# A minibinder against a lactococcin 972 family bacteriocin

The binder covered a set of β-strands and their adjoining loops on a lactococcin 972 family bacteriocin from *Nocardiopsis alba*, a surface mixing aromatic and aliphatic side chains with asparagines and arginines. None of these binders was made or assayed; all structures and binding outcomes were computed.

Target sequence: MRLTKYLFVTTLLTAGIAAGSASAANASSPVWNYGVTGAGLSGTSYSHYYHPTACHGATAVGRTTVRTPDVRAGAWARADAPRAIANNQAYRRTC

Starting binder, 82 residues: SAEAFLEALRRSGAFSQDMLRYMRRFFEREPGASPKEIARYFLYLLRESLKQPPPEGEGEAVKTDENAEPLIRVLEEILRRQ

This is the structural model for those sequences.
């Protein structure tokens, strides 16, 4: 019982580090992922921003504007908006 | 015709392949619509995309796909000649 609980915690910790750290824990620097999916009016305009040491935010502009609140250091700010036909935009900020 | 219209857009160099495919599919779904009607609809959509002002104080920006302005200019020119 105790060894099983310890293995689950160890697996969760390792999986969490591996899943988050390919881009985030190895990134002592910011990571900014942005783009447009799909085609025409079907898809997403996105801005996803990670900052390890500063509070931050992200904004995506498509047919509408989606602005995240300020997000603490070490977490992702993720904005997803319904895409426009053209002129989609992504923003990142620090606080 | 739809094919002649799409070829004119392709030759302009302003429209990406993804945009041309989307417009072709739109013609296929609207077989009664004329090229002029479709051009006006896409002009409307492109002009709507410009109504989202840059958010104030949002920091560094990147446009993530085509600029609307060159596309608008080509469509306006095609409509002007017809």
């Amino acid at each position: 019982m105790r060894l099983t609980k310890y293995l689950f915690v160890t697996t969760l910790l390792t999986a969490g580090i591996a899943a988050g750290s390919a881009s985030a824990a190895n990134a002592s620097s910011p990571v900014w992922n942005y783009g447009v999916t799909g085609a025409g009016l079907s898809g997403t305009s996105y801005s996803h921003y990670y900052h390890p040491t500063a509070c931050h935010g992200a904004t995506a502009v498509g047919r509408t504007t989606v602005r995240t609140p300020d997000v603490r250091a070490g977490a992702w700010a993720r904005a997803d908006a319904p895409r426009a036909i053209a002129n989609n935009q992504a923003y990142r900020r620090t606080c | 015709s739809a094919e002649a219209f799409l070829e004119a857009l392709r030759r302009s160099g302003a429209f990406s392949q993804d945009m041309l495919r989307y417009m072709r599919r739109f013609f296929e779904r609207e077989p009664g619509a004329s090229p002029k009607e479709i051009a006006r609809y896409f002009l409307y959509l492109l002009r709507e995309s410009l109504k989202q002002p840059p958010p104030e104080g949002e920091g560094e920006a990147v446009k993530t796909d085509e600029n609307a302005e060159p596309l608008i200019r080509v469509l306006e020119e095609i409509l002007r000649r017809q």

In the starting model, the binder's second and third helices gathered around target Ile85. A long binder loop then crossed the strands and ran alongside target residues Asn87 to Arg93. Each round applied substitutions to the parent sequence, meaning the best binder up to that point.

## The long loop beside target Asn87 and Asn88

Round 1 made K63E, replacing a loop lysine that hydrogen-bonded to target Asn87. With this change, the binder was predicted to bind about equally well. Glu63 only grazed target Asn88, and binder Thr64 lost contact with target Tyr34, so the lysine's bond seemed to be worth little. The substitution was not kept.

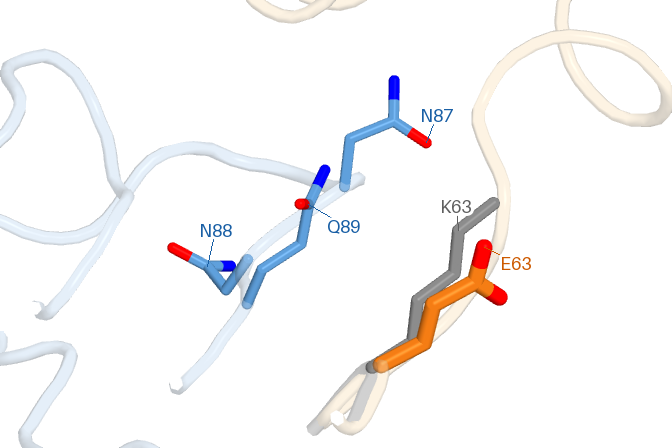
K63E near target Asn87, Asn88 and Gln89, with the old side chain gray, the new one orange and target residues blue. Each close-up shows one of several predicted models, with close polar atoms joined by dashes; the text counts only contacts that most of the models share.

Round 2 tried S49W+T64A. Ser49, in helix 3, lightly brushed target Ala84, Ala86 and Asn87, while binder Thr64 lay against target Tyr34, Gly35 and Gln89 and hydrogen-bonded to the Asn88 backbone. When the pair entered the parent sequence, predicted binding declined sharply, and it was dropped. No reliable complex emerged. Crowding by tryptophan or lost packing at position 64 could each have been responsible.

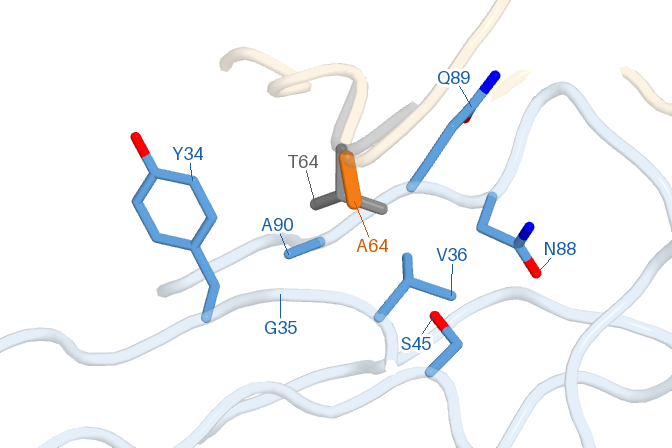
T64A among target Tyr34, Gly35, Val36, Asn88 and Gln89.

Round 3, T64V+D65I, changed the same threonine along with Asp65, which formed a salt bridge with target Arg83 and hydrogen bonds to Asn87 and Asn88. Introducing both left modelled binding essentially intact, and the parent sequence stood. Val64 now met target Asn87, while Ile65 settled on target Gly35, Val36 and Asn88. The loop had apparently shifted, letting isoleucine cover part of the threonine's former site and perhaps offset the lost salt bridge.

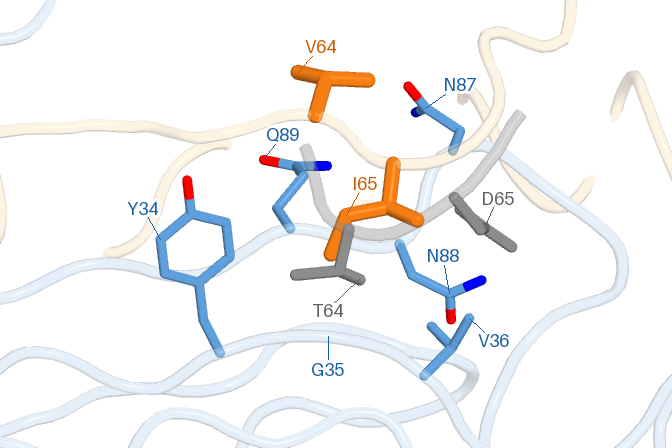
T64V+D65I near target Gly35, Val36, Asn87 and Asn88, with the old binder superposed on the new pose.

## The helices at target Ile85 and the neighbouring loop

Round 4 made L46K in helix 3, where the leucine rested on target Ile85. Carrying lysine, the binder was expected to attach far less firmly, and the variant was discarded. It could not be placed reliably on the target, plausibly because burying a charge against isoleucine costs hydration and offers no polar partner in return.

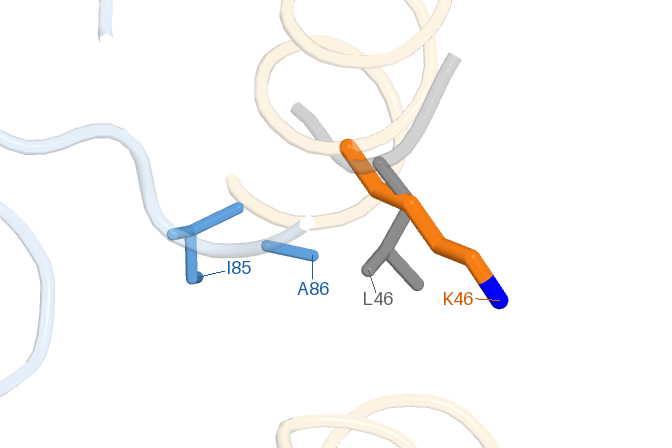
L46K beside target Ile85 and Ala86.

Round 5 tested E66S in the loop, where Glu66 shared a main-chain hydrogen bond with target Asn87. Following the substitution, computed binding was about as strong as before, and the parent sequence stayed. Serine kept that bond, and binder Glu60 picked up contact with target Trp32. An interaction made through the backbone presumably asked little of the side chain.

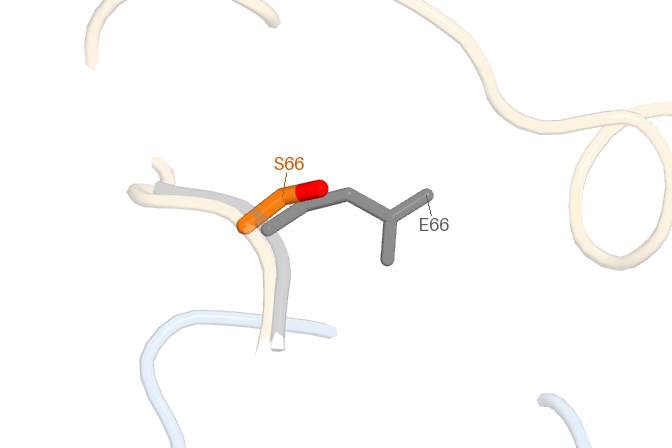
E66S, with no target residue close enough to be drawn.

Round 6, F42Y, altered another helix 3 residue lying against target Ile85. With tyrosine there, the binder was predicted to bind worse, so phenylalanine remained. Tyr42 scarcely reached the isoleucine, and binder Thr64 lost target Tyr34. The added hydroxyl probably suited this nonpolar contact poorly.

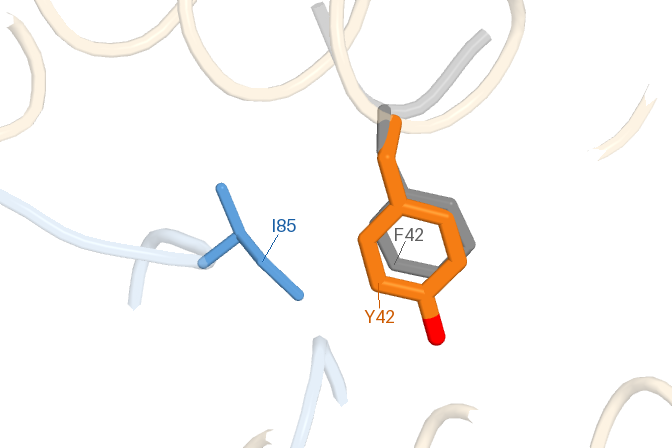
F42Y next to target Ile85.

## The strands around target Tyr34 and Tyr91

Round 7 made T64V alone, at the threonine contacting target Tyr34, Gly35, Asn88 and Gln89. When valine was introduced, predicted binding held roughly steady, and it was not adopted. It retained the main-chain bond to target Asn88 and added packing against Val36 and Asn88, but lacked threonine's side-chain hydrogen bond. Gain and loss may have cancelled.

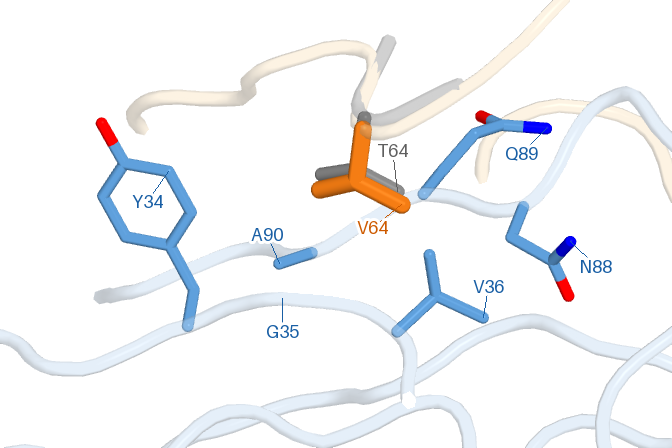
T64V against target Tyr34, Gly35, Val36 and Asn88, with the old binder superposed on the new pose.

Round 8 tried P54R, at a loop proline just within reach of target Tyr91. Introducing arginine left computed binding much the same, and the parent sequence was retained. Arg54 leaned on the tyrosine, but binder Tyr22, Lys63 and Thr64 lost their respective contacts with target Ile85, Asn87 and Tyr34, which suggested an even trade.

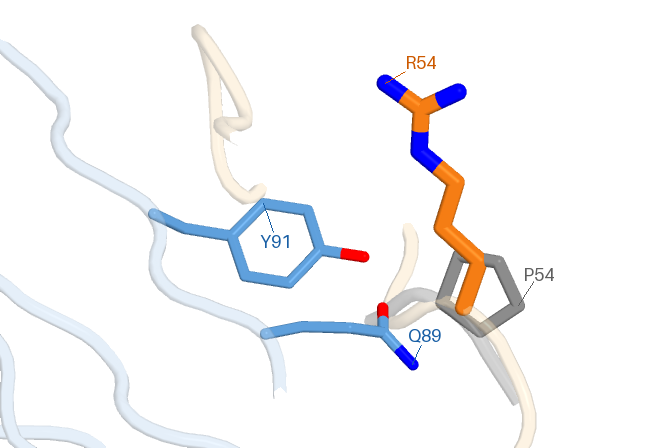
P54R near target Gln89 and Tyr91.

Round 9 combined F42G+E58I. Phe42 sat against target Ile85, while Glu58 hydrogen-bonded to target Thr59, lay on Tyr91 and formed salt bridges with target Arg67 and Arg93. Carrying both substitutions, the binder was predicted to attach much less firmly, and they were rejected. No dependable pose was found. Removing either the ring or the charge could have hurt, and their effects could not be separated.

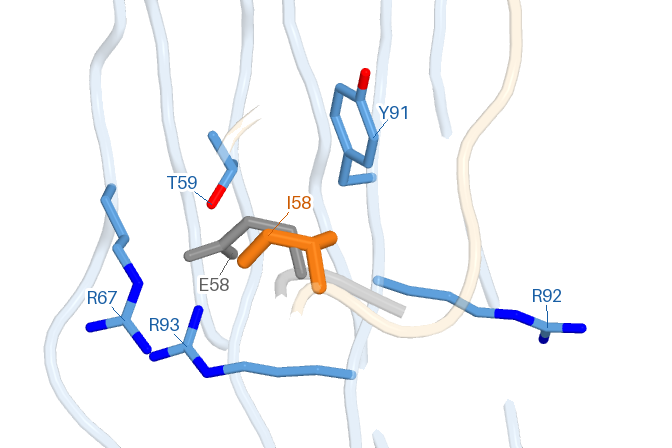
E58I near target Thr59, Arg67, Tyr91 and Arg93, with the variant superposed on the earlier design's pose.

Round 10 made A61P+T64L. Binder Ala61 touched target Tyr91, and binder Thr64 still occupied its site by target Tyr34, Gly35 and Gln89. Following these changes, the binder bound far more strongly in the prediction, and this became the parent sequence.

Pro61 contacted target Gln89 as well as Tyr91. Leu64 spread across target Tyr34, Gly35, Val36, Asn88, Gln89 and Ala90, preserving the main-chain bond to Asn88. Binder Gln52 gained a hydrogen bond to the target Thr65 backbone, although binder Glu60 gave up its backbone bond and salt bridge to target Arg92. Leucine probably filled the site more completely, and proline may have stiffened the loop, but neither was tested alone.

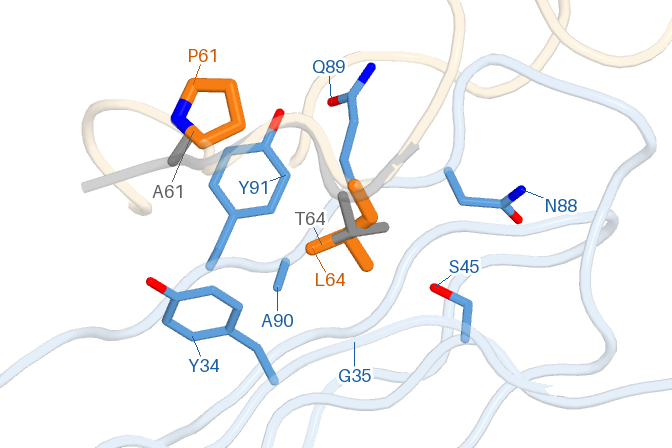
A61P+T64L with target Tyr34, Gly35, Gln89, Ala90 and Tyr91.

Round 11 applied E58V to the new parent sequence, in which Glu58 still engaged target Thr59, Arg67, Tyr91 and Arg93. With valine in its place, the binder was expected to bind far worse, and glutamate stayed. Only the contact with target Tyr91 survived. This single substitution pointed to the carboxylate, since valine can neither accept the threonine's hydrogen bond through its side chain nor pair with the arginines.

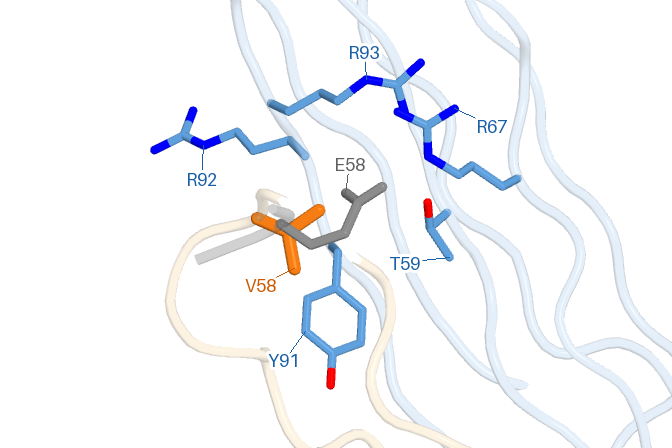
E58V facing target Thr59, Arg67, Tyr91 and Arg93.

Round 12 tested L64F, at the leucine nestled between target Tyr34 to Val36 and Asn88 to Ala90. When phenylalanine was introduced, modelled binding declined, and it was set aside. The ring touched the same residues, but the main-chain bond to target Asn88 disappeared, as did the bond from binder Gln52 to the target Thr65 backbone. The bulkier side chain may have kept the loop from seating properly.

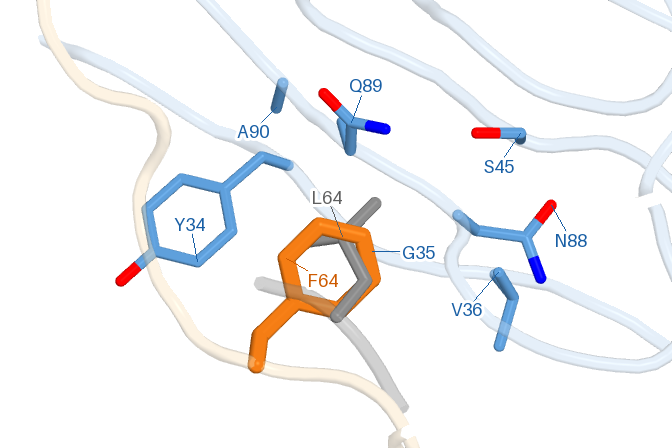
L64F among target Tyr34, Val36, Asn88 and Ala90.

## The target loops at Ala39 and Asn87

Round 13 made Y22M in helix 2, where the tyrosine spanned target Ala39, Gly40 and Ile85. Introducing methionine lowered predicted binding, so it was not kept. Met22 held target Gly40 and Ile85 but missed Ala39, and binder Met19 also came away from Ile85. The broad, rigid ring seemed better suited to bridging these target loops.

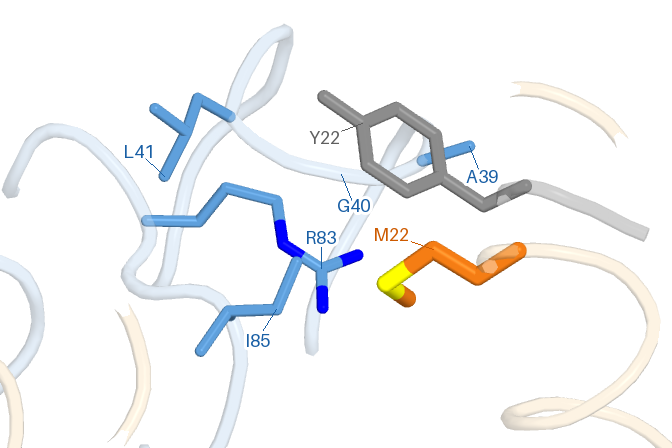
Y22M beside target Ala39, Gly40 and Ile85.

Round 14 tried K63Q, at a lysine that in this parent sequence only skimmed target Asn88. Carrying glutamine, the binder was computed to attach more firmly, and K63Q joined A61P+T64L in the parent sequence. Gln63 hydrogen-bonded to target Asn87 and Gln89, while binder Leu50 gained packing against Asn87 and binder Glu58 against target Arg93. An amide can both donate and accept hydrogen bonds, which may explain why it helped where glutamate, in the earlier background, had not.

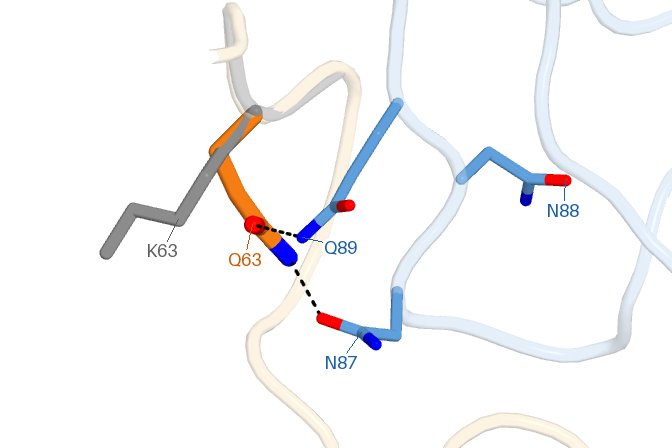
K63Q with target Asn87, Asn88 and Gln89.

## The loop along target Tyr91 and Arg92

Round 15, P54K, replaced the proline at the fringe of target Tyr91. Following the change, predicted binding was about as strong as before, and proline stayed. Lys54 made equally marginal contact, and binder Leu50 lost target Asn87. As with arginine earlier, a positive charge here appeared to offer no net benefit.

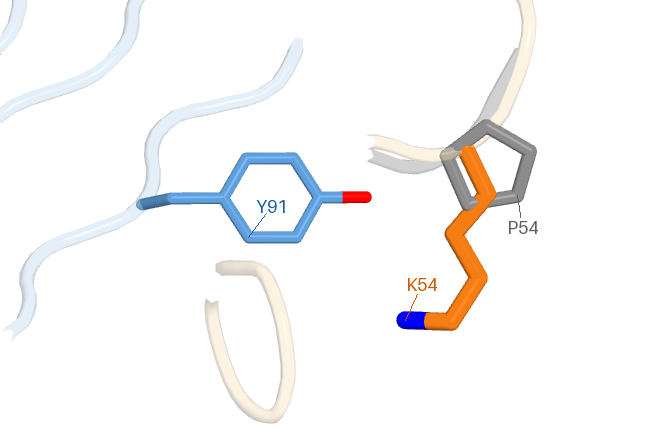
P54K near target Tyr91.

Round 16 made G59S, at a loop glycine that hardly met target Tyr91. With serine there, the binder was predicted to bind far worse, and the variant was dropped. Ser59 brushed target Tyr91 and Arg92, binder Pro54 gained contact with Tyr91, and binder Tyr22 lost target Ala39. These small changes did not explain so large a decline.

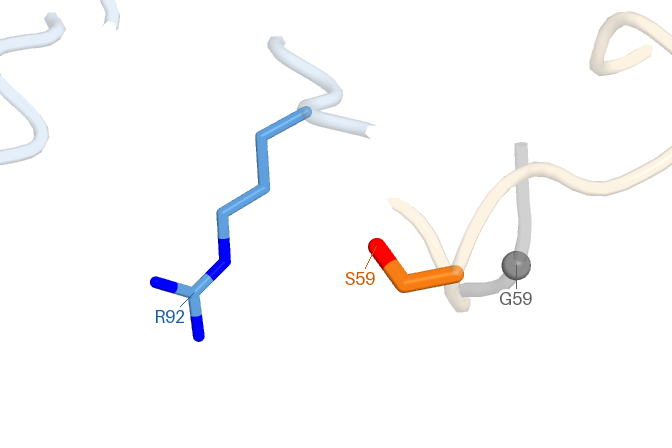
G59S beside target Arg92.

Round 17 tested G59S+N67S, changing that glycine together with binder Asn67, which grazed target Asn87. When both were introduced, computed binding held about steady, leaving the parent sequence unchanged. Ser59 now lay against target Arg92 and hydrogen-bonded to its backbone, Ser67 remained peripheral, and binder Leu50 lost target Asn87. N67S thus appeared to offset the cost of G59S, though its own contacts did not show how.

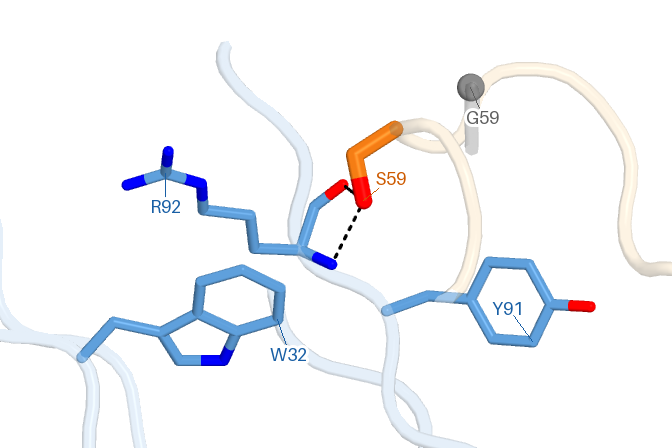
G59S with target Trp32, Tyr91 and Arg92.

Round 18 combined G59D+L64A, at the glycine bordering target Tyr91 and the leucine seated by target Tyr34, Val36 and Ala90. Introducing them lowered predicted binding greatly, and neither was kept. Asp59 formed a backbone bond and a salt bridge with target Arg92, but Ala64 retained only target Gly35 and Asn88. Lost leucine packing was a plausible cause, although the aspartate could also have contributed.

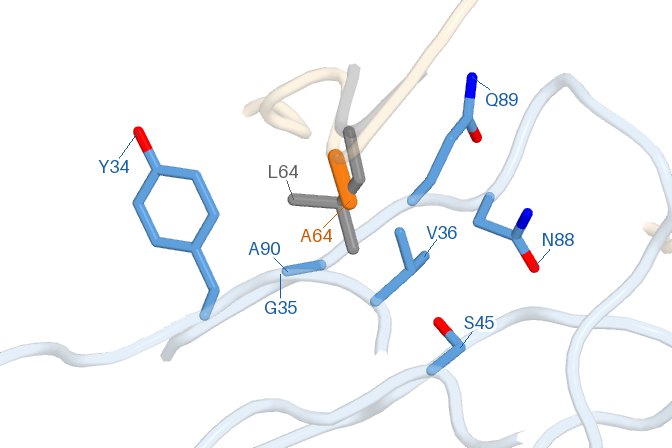
L64A among target Tyr34, Gly35, Val36, Asn88 and Ala90.

Round 19 made G59S+E60P, at adjacent binder residues that each had only glancing contact with target Tyr91. Carrying the pair, the binder was expected to attach far less firmly, and the parent sequence stood. Ser59 again bonded to the target Arg92 backbone, Pro60 just reached target Ala90, and binder Tyr22 lost target Ala39. That loss had also accompanied G59S alone, hinting at a shift beyond the loop, but the cause remained uncertain.

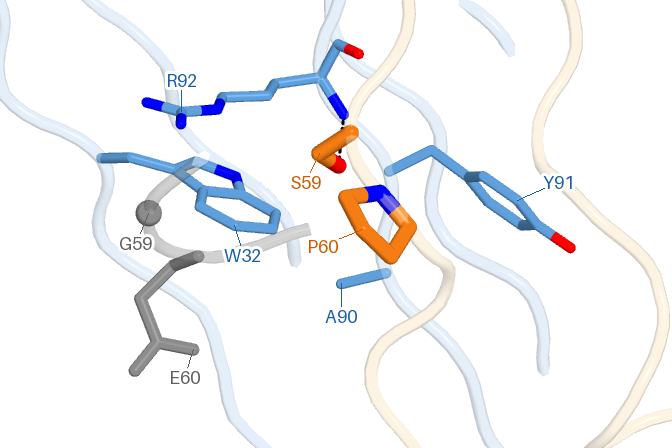
G59S+E60P near target Trp32, Ala90, Tyr91 and Arg92, with the old binder superposed on the new pose.

## The interface as a whole

The best design carried A61P+K63Q+T64L. Its interface was modelled with confidence, and it was predicted to bind far better than the starting binder.

Final sequence: SAEAFLEALRRSGAFSQDMLRYMRRFFEREPGASPKEIARYFLYLLRESLKQPPPEGEGEPVQLDENAEPLIRVLEEILRRQ

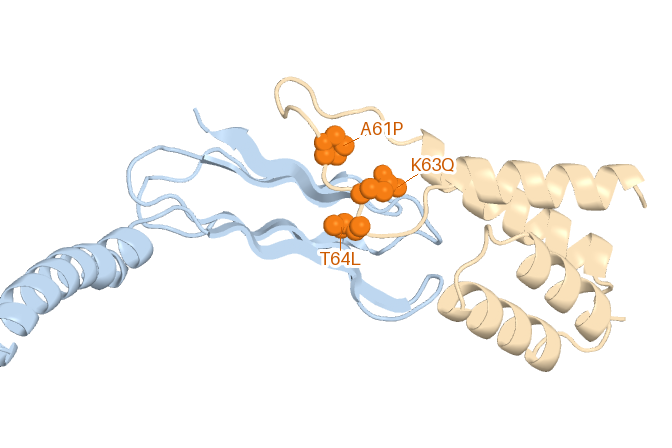
The whole final complex, with the target pale blue, the binder pale orange and side chains that differ from the start shown as orange spheres.

The predictions favored a nonpolar cradle for target Ile85, built from binder Met19, Tyr22, Phe42, Leu45 and Leu46. Tyrosine was preferred to methionine at 22, and a hydroxyl at 42 or a positive charge at 46 was disfavored.

Along the binder's loop, they favored glutamate at 58 facing target Arg67 and Arg93, glutamine at 63 for target Asn87 and Gln89, and leucine at 64 beside target Tyr34, together with proline at 61. Backbone hydrogen bonds from binder positions 62, 64 and 66 aligned this stretch with the target, while binder positions 54 and 66 tolerated the substitutions tried. The predictions argued against removing the charge at 58 or putting phenylalanine at 64, and less directly against alanine there. They also favored keeping binder Gly59, since no variant replacing it improved modelled binding, even when it gained bonds to target Arg92.